# Fitting an antibody Fv to a Bacillaceae DUF1934 protein

The chemical problem at this site is that greasy and polar groups share one surface. On the strands and loops of this DUF1934 domain-containing protein from Bacillaceae, aliphatic and aromatic side chains lie among acids and hydroxyls. A binder can profit from burying the nonpolar parts, but it pays for any polar group that it takes out of water and leaves without a partner.

Target sequence: MNGHEAGIPVRLMMETVIENGQQRDVHKATAPGIIYRKKDATFLKYTEVIEEAGSVNNVIKITNEGIVILRGGSVSMRQKFLIGQTTEGMYDTPYGQLWMETTTHKMNFRYNQQRNEGDLLLRYNLVLQGEDTGTFTIKMNFQEA

Starting antibody Fv: VH: QVQLQESGPGLVKPSETLSLTCTVSGFSVSSHALHWVRQAPGKGLEWLGVILPLGVTFYNTPFTSRLTISVDTSKNQFSLKLSSVTAADTAVYYCARSDLYVIVHWGQGTLVTVSS VL: EIVLTQSPDFQSVTPKEKVTITCRASQSVEDKLHWYQQKPDQSPKLLIKHASTRLSGIPSRFSGSGSGTDFTLTINSLEAEDAATYYCQQLFGIPLTFGQGTKLEIK

This is the structural model for those sequences.
């Protein structure tokens, strides 16, 4: 079947922990979103309101090969995750374009299609314009809205 | 409740390094883009640079070799260092925060005089 | 670098009159043009963001218009407390730049 099915509304709960040396920052958020499958990929879409960037649309594409996060709106970003590898990405801001290097340490995605719920775990190191910005741990849970 | 306050020496000798600290309250120094702007006596506003969340900096072209902006998250502060100063660096220095990529919140400013 | 040129540099005006200040950018900044008021010995205060959006708490006599390269700040019925220097500022490209300022005095 090559068709795109209508997305299933979900409620997302997200936590991002950023660790850099002795510094530790924790960011939590909830948002409504949509999950759907197309071909051999699972897509999770949601919109964030970020004080610095305004409204940002997020698309997370999950495949057997890896994960890609696309952010669009007030900023534009593409970040690819391949377990055990360093990948290149780009982050466009009003202040300029930033080159990203992402080294993925952990990547796990679980989706119970019968209950339309699951979780995503990403742990990675981010180098931004040549500066090591620390280790990021993203935990996301979603359940049918 | 967002507040920014500059501090540092008001007098700096030529050829030395001007060093200022901005103490912030009502938000985390790591969560917003933070700027330094200066104003020479009787003159207009001059943007010096910005530090973004995650520590990336952009500096105005004349200052790229002399200016360092940094963050100390544990003290909720960010700082400016301007090396090799001359009398032309005499100014009121402001720290500021961007909201939605617009500079909205400003410190009171601190006068720094470069004189022998 | 994007140069912002304001006009006039200085104006002495009577209360209740309409005041118009212009800002011209050397290239398009879209709507990323902002207006600040600075009174003597004070830090700048944001009045208008994105060319035309007035900040909460700013009197309705202040308005902004324009896009691209030509922008205007209007004060429709000047009050004595509006004596200040006004700056336009662009946040379209690095480096961020300010206009040279327009000083308003009350007769």
């Amino acid at each position: 079947m090559n068709g795109h099915e209508a997305g299933i509304p979900v409620r997302l709960m997200m936590e991002t922990v950023i660790e850099n040396g002795q510094q530790r920052d924790v960011h939590k958020a909830t948002a409504p979103g949509i999950i759907y499958r197309k071909k051999d990929a699972t897509f999770l879409k949601y919109t964030e309101v970020i004080e610095e960037a305004g409204s940002v649309n997020n698309v997370i594409k999950i495949t057997n090969e890896g994960i890609v996060i696309l952010r669009g709106g007030s900023v534009s970003m593409r970040q690819k995750f391949l377990i055990g590898q360093t990948t290149e990405g780009m982050y466009d801001t009003p202040y300029g374009q930033l080159w990203m290097e992402t080294t993925t340490h952990k990547m796990n995605f679980r989706y119970n299609q019968q209950r339309n719920e699951g979780d995503l775990l990403l742990r990675y190191n981010l180098v931004l314009q040549g500066e090591d910005t620390g280790t990021f741990t993203i935990k996301m849970n979603f359940q049918e809205a | 409740q967002v507040q920014l306050q500059e501090s540092g020496p008001g007098l700096v000798k030529p050829s030395e390094t001007l060093s200022l600290t901005c103490t912030v309250s009502g938000f985390s120094v790591s969560s917003h883009a933070l700027h330094w702007v200066r104003q020479a006596p009787g003159k207009g506003l001059e943007w010096l640079g910005v530090i973004l969340p995650l520590g990336v900096t952009f500096y105005n072209t004349p200052f790229t070799s002399r200016l360092t902006i940094s963050v100390d998250t544990s003290k909720n502060q960010f700082s400016l260092k301007l090396s090799s100063v001359t009398a032309a660096d005499t100014a009121v220095y402001y720290c500021a925060r961007s909201d939605l990529y617009v500079i909205v919140h400003w410190g009171q400013g601190t006068l720094v005089t470069v004189s022998s | 670098e994007i140069v912002l040129t304001q006009s006039p540099d200085f104006q002495s005006v009577t209360p209740k009159e309409k005041v118009t200040i212009t800002c011209r950018a050397s290239q398009s900044v879209e709507d990323k043009l902002h207006w600040y008021q600075q009174k003597p010995d004070q830090s700048p205060k944001l009045l208008i963001k994105h060319a035309s959006t007035r900040l909460s708490g700013i009197p309705s006599r202040f308005s902004g218009s324009g896009s691209g390269t030509d922008f205007t700040l209007t004060i429709n019925s000047l009050e004595a407390e509006d004596a200040a220097t006004y700056y336009c500022q662009q946040l379209f490209g690095i480096p961020l730049t300010f206009g040279q300022g327009t000083k308003l005095e009350i007769k």

Nothing here is measured: the structures are predicted, and every binding outcome is inferred from them. Residues are numbered sequentially along each chain, so the numbers may differ from standard antibody numbering. Each trial makes its changes on the baseline, meaning the best design so far, and is compared with it. The first baseline is the starting Fv, which cannot be placed reliably on the target.

## 1. Heavy-chain L54I + light-chain L91I

With heavy-chain L54I + light-chain L91I, the design ranks worse. These changes, in CDR-H2 and CDR-L3 respectively, keep the size and nonpolar character of leucine but move its branch point next to the backbone. Neither design has a dependable binding geometry, so contacts cannot explain the loss, and neither change can be blamed alone. Both are dropped.

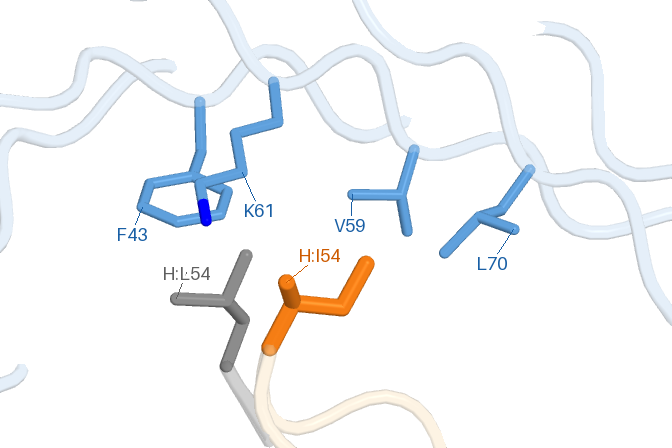
Heavy-chain L54I near target F43, V59, K61 and L70, with the old binder laid onto the new pose, the old side chain in gray, the new one in orange and target residues in blue. Dashes in these pictures mark polar contacts in a single prediction; the description keeps to bonds found in a majority of the models.

## 2. Heavy-chain G55N + F58M

Heavy-chain G55N + F58M gives a predicted loss. Within CDR-H2, a glycine gives up some backbone freedom and a flat aromatic ring becomes a flexible thioether. Either could be costly, but the complex is too uncertain before and after to tell. The starting Fv remains the baseline.

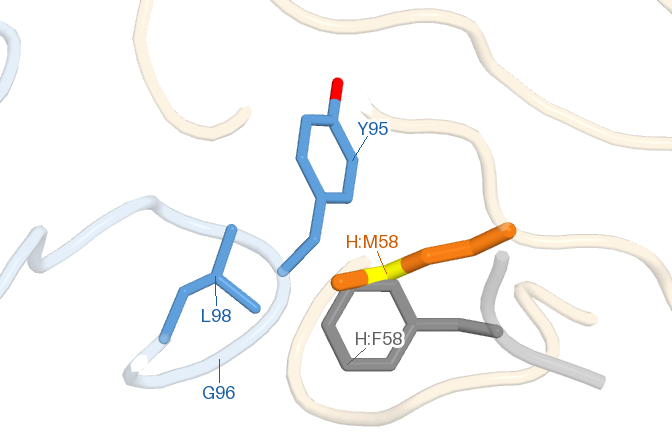
Heavy-chain F58M, shown with target Y95, G96 and L98.

## 3. Heavy-chain S98I

Computed binding goes down with heavy-chain S98I. A small hydroxyl side chain near the start of CDR-H3 becomes a larger, branched hydrocarbon. The Fv still has no settled position on the target, which leaves the cause open. Serine stays.

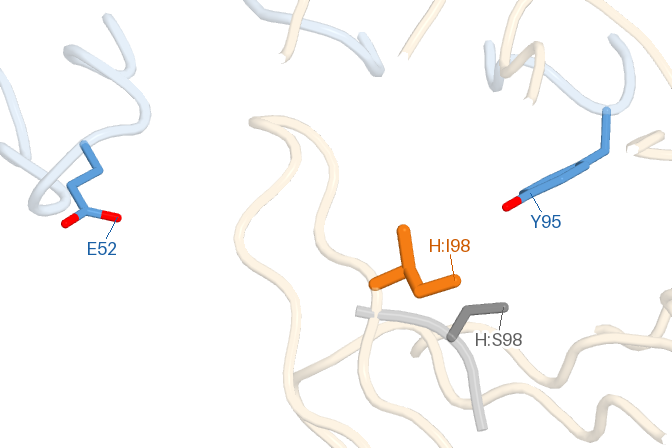
Heavy-chain S98I, shown with target E52 and Y95.

## 4. Heavy-chain L100K

Heavy-chain L100K ranks worse than the baseline. It puts a positive charge where CDR-H3 has a nonpolar side chain. Lysine is generally expensive to bury, although without a trustworthy interface for either design that is only a possible reason. Leucine is retained.

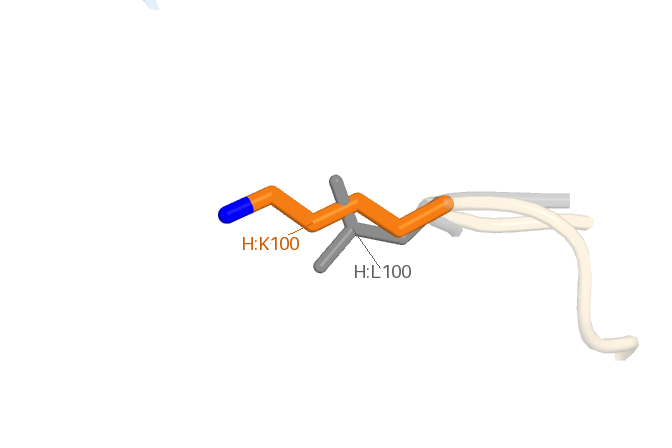
Heavy-chain L100K with the old binder laid onto the new pose and no target residue close enough to draw.

## 5. Light-chain I94Y

Predicted affinity falls with light-chain I94Y. This CDR-L3 change offers an aromatic ring and a hydroxyl in place of a compact aliphatic group. The placement of the Fv remains uncertain, so there are no reliable contacts to interpret. The change is discarded.

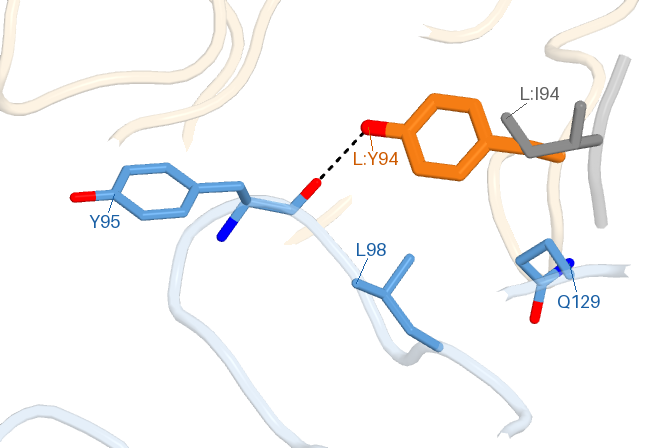
Light-chain I94Y with target Y95, L98 and Q129, the old binder laid onto the new pose.

## 6. Heavy-chain V50S + G55Q

The result of heavy-chain V50S + G55Q is a predicted loss. Both changes add polar groups to CDR-H2, and neither design docks convincingly. As in trial 2, heavy-chain G55 is replaced alongside another residue, so its own importance is unresolved. The baseline is still the starting Fv.

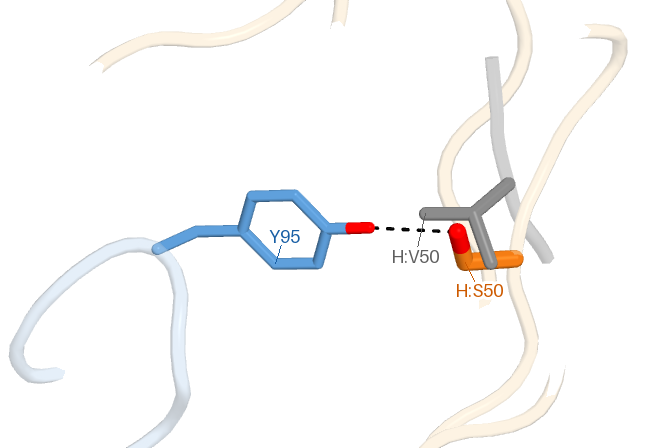
Heavy-chain V50S, shown with target Y95.

## 7. Heavy-chain A33D

Heavy-chain A33D ranks far better. Where the alanine version has no well-defined complex, the aspartate version does, and this CDR-H1 residue both hydrogen-bonds to target Y95 and rests against it.

A carboxylate is a good acceptor for a tyrosine hydroxyl, whereas the methyl group of alanine cannot hydrogen-bond at all. A reasonable inference is that this directional contact helps select one orientation among the many that nonpolar surfaces allow. The change enters the baseline.

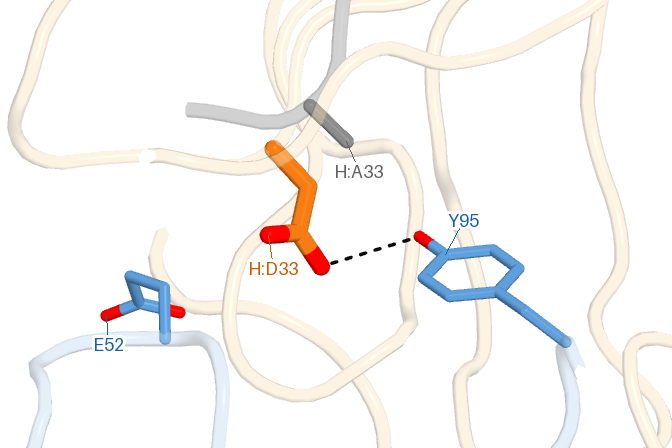
Heavy-chain A33D, shown with target E52 and Y95.

## 8. Heavy-chain V104I

Computed binding goes up with heavy-chain V104I. Valine at this CDR-H3 position only grazes target E52, while isoleucine lies against both E52 and A53. One extra carbon appears to close a gap at the interface. Even a glutamate has methylene groups that a hydrocarbon can cover, so a nonpolar neighbor makes chemical sense. This change joins heavy-chain A33D in the baseline.

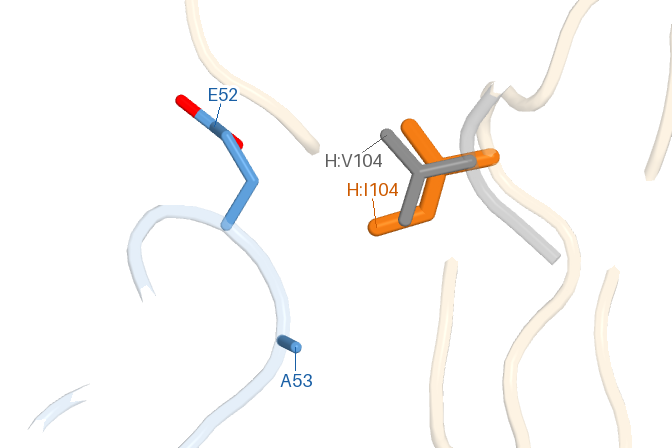
Heavy-chain V104I, shown with target E52 and A53.

## 9. Heavy-chain L54M + light-chain I94W

Heavy-chain L54M + light-chain I94W produces a large predicted loss. In the baseline, heavy-chain L54 sits on a mostly nonpolar patch made of target I18, L128, T133 and F136. Light-chain I94 contacts target Y95, and its backbone hydrogen-bonds to the backbone of target P94.

After the changes, the Fv can no longer be placed reliably. Flexible methionine may fit the patch less well, or bulky tryptophan may crowd the target loop, but this trial cannot separate the two. Neither is carried forward.

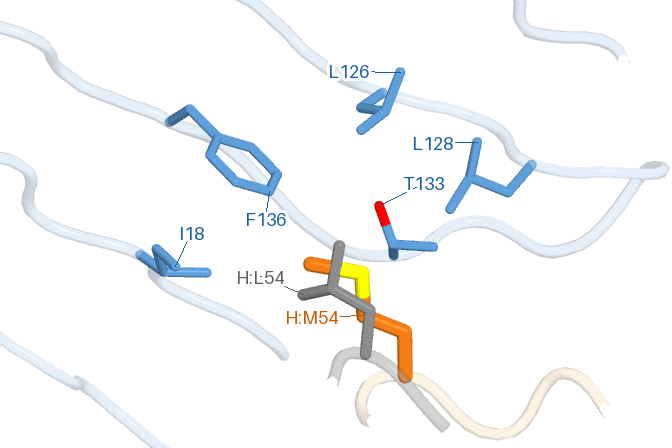
Heavy-chain L54M, shown with target I18, L126, L128, T133 and F136.

## 10. Heavy-chain Y101F + V102I

Predicted affinity rises with heavy-chain Y101F + V102I, both in CDR-H3. The phenylalanine keeps the tyrosine's contacts with target V75, T93, P94 and Y95, losing only the one with S74. Next door, the valine has no consistent target contact, and the isoleucine just reaches target A53.

The hydroxyl therefore seems dispensable, and removing it may lower the cost of burying the ring. The larger aliphatic neighbor could also help, so the credit belongs to the pair. Both changes enter the baseline.

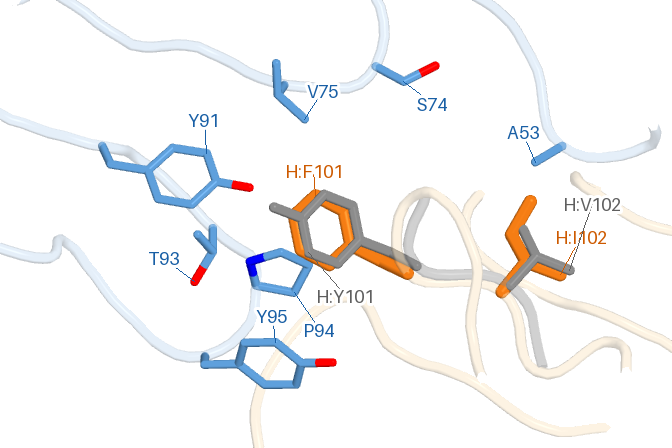
Heavy-chain Y101F + V102I, shown with target A53, S74, V75, Y91, T93, P94 and Y95.

## 11. Heavy-chain L100G

Heavy-chain L100G ranks far worse. Leucine nestles among target I50, A53, G54, S55, V56 and S74, whereas glycine only skims E51, E52 and A53. Nearby, heavy-chain D99 loses contact with target I50, heavy-chain I104 loses target A53, and light-chain K49 loses its hydrogen bond to that alanine's backbone.

New polar contacts do appear: heavy-chain H35 and S98 hydrogen-bond to target Y95, and light-chain K49 forms a salt bridge with target E52. They apparently cannot repay the lost nonpolar burial, and glycine may also loosen the loop. The baseline keeps its leucine.

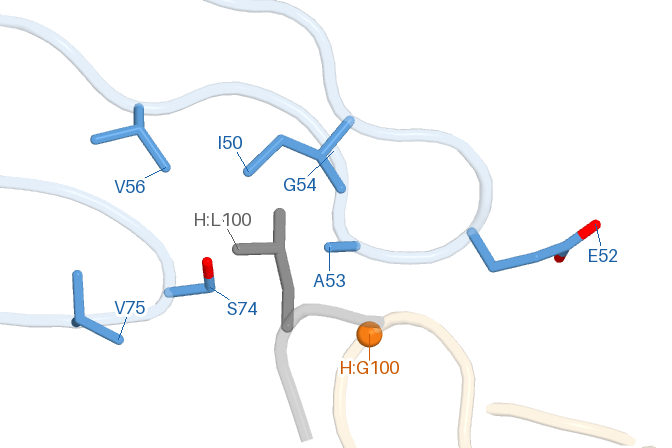
Heavy-chain L100G, shown with target I50, E52, A53, G54, V56, S74 and V75.

## 12. Light-chain F92S

Light-chain F92S leaves computed binding about level. At this CDR-L3 position, phenylalanine and serine each make only glancing contact with target P94. That suggests the ring contributes little to the interface despite its size. With no clear gain, the baseline is unchanged.

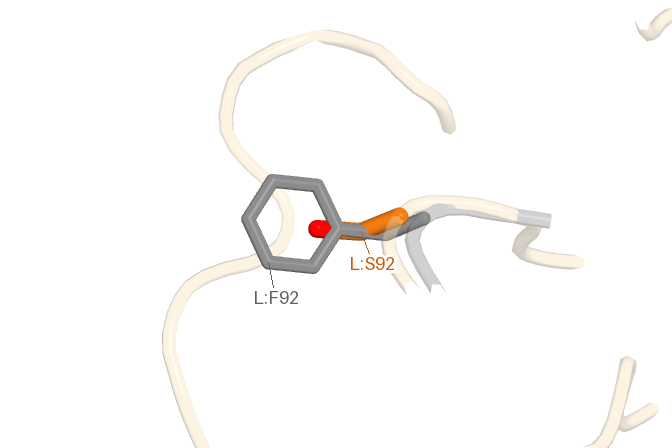
Light-chain F92S, with no target residue close enough to draw.

## 13. Heavy-chain I102W

With heavy-chain I102W, predicted affinity falls sharply. The position itself merely trades a marginal contact with target A53 for one with E52. More telling is that heavy-chain L100 loses target G54 and S55, while heavy-chain D99 loses target I50.

Elsewhere, heavy-chain H35 gains a hydrogen bond to target Y95, and heavy-chain L52 and V56 pick up target T93 and L98 respectively. The likely reading is that the large indole shifts the fit at the expense of CDR-H3 packing. Isoleucine stays.

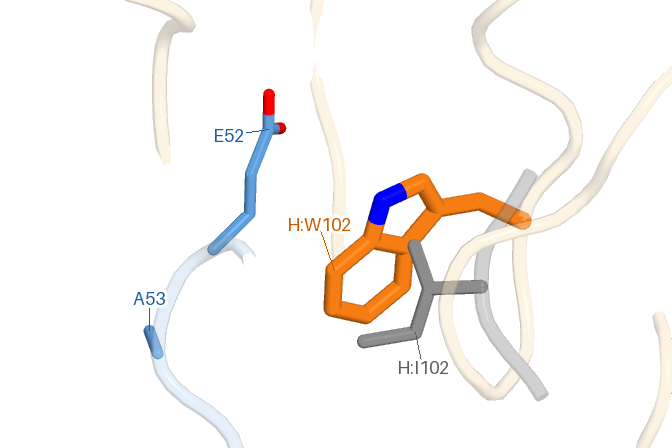
Heavy-chain I102W, shown with target E52 and A53.

## 14. Light-chain H50Q

Light-chain H50Q ranks about the same as the baseline. Histidine and glutamine are polar residues of similar reach, and from this spot in CDR-L2 each only brushes target A53. There seems to be little to gain or lose in the exchange, and histidine is kept.

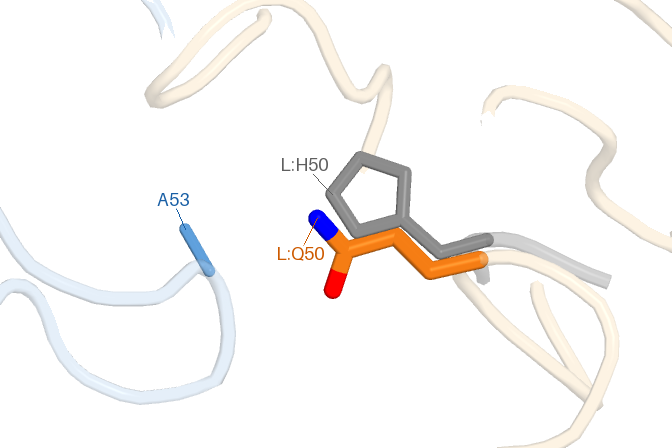
Light-chain H50Q, shown with target A53.

## The best design and what the predictions favor

The best design overall comes from trial 10 and carries heavy-chain A33D + Y101F + V102I + V104I, with the light chain unchanged. It ranks far better than the start, and its interface is predicted with confidence.

Final Fv: VH: QVQLQESGPGLVKPSETLSLTCTVSGFSVSSHDLHWVRQAPGKGLEWLGVILPLGVTFYNTPFTSRLTISVDTSKNQFSLKLSSVTAADTAVYYCARSDLFIIIHWGQGTLVTVSS VL: EIVLTQSPDFQSVTPKEKVTITCRASQSVEDKLHWYQQKPDQSPKLLIKHASTRLSGIPSRFSGSGSGTDFTLTINSLEAEDAATYYCQQLFGIPLTFGQGTKLEIK

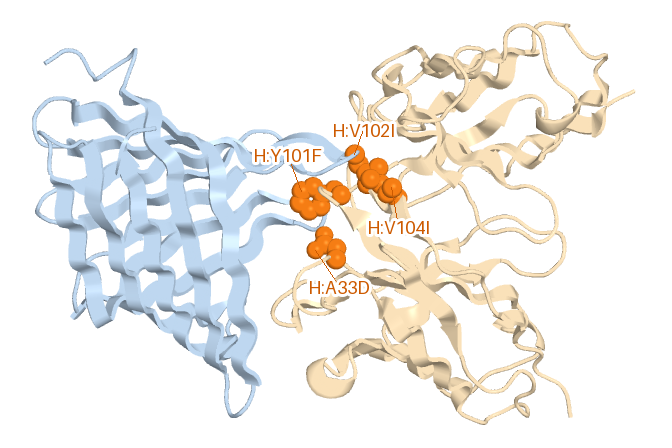
The whole final complex, with the target in pale blue, the binder in pale orange and side chains that differ from the start as orange spheres.

The predictions favor giving target Y95 a hydrogen-bond partner within a largely nonpolar surround. Aspartate at heavy-chain 33 supplies the partner, while heavy-chain H35, V50, L52, F58 and F101 and light-chain L91 and I94 gather around the tyrosine.

In CDR-H3, they favor well-fitted hydrophobic side chains: leucine at heavy-chain 100 against the target stretch from I50 to V56, phenylalanine at 101 between target V75 and the Y95 loop, and isoleucine at 104 against target E52 and A53. The phenylalanine is supported only together with isoleucine at heavy-chain 102.

Heavy-chain L54 and V56 extend the nonpolar contact to target L128. Polar groups find partners too, with heavy-chain S30 hydrogen-bonding to target D25, and light-chain K49 and S56 to target E52, although no trial changes these three binder residues.

The predictions argue against glycine or lysine at heavy-chain 100, tryptophan at heavy-chain 102, isoleucine at heavy-chain 98 and, more tentatively, large aromatics at light-chain 94. Light-chain 92 and 50 tolerate the changes tried. Above all, they favor preserving the fit around heavy-chain L100, since both variants that trade it for polar contacts elsewhere show large predicted losses.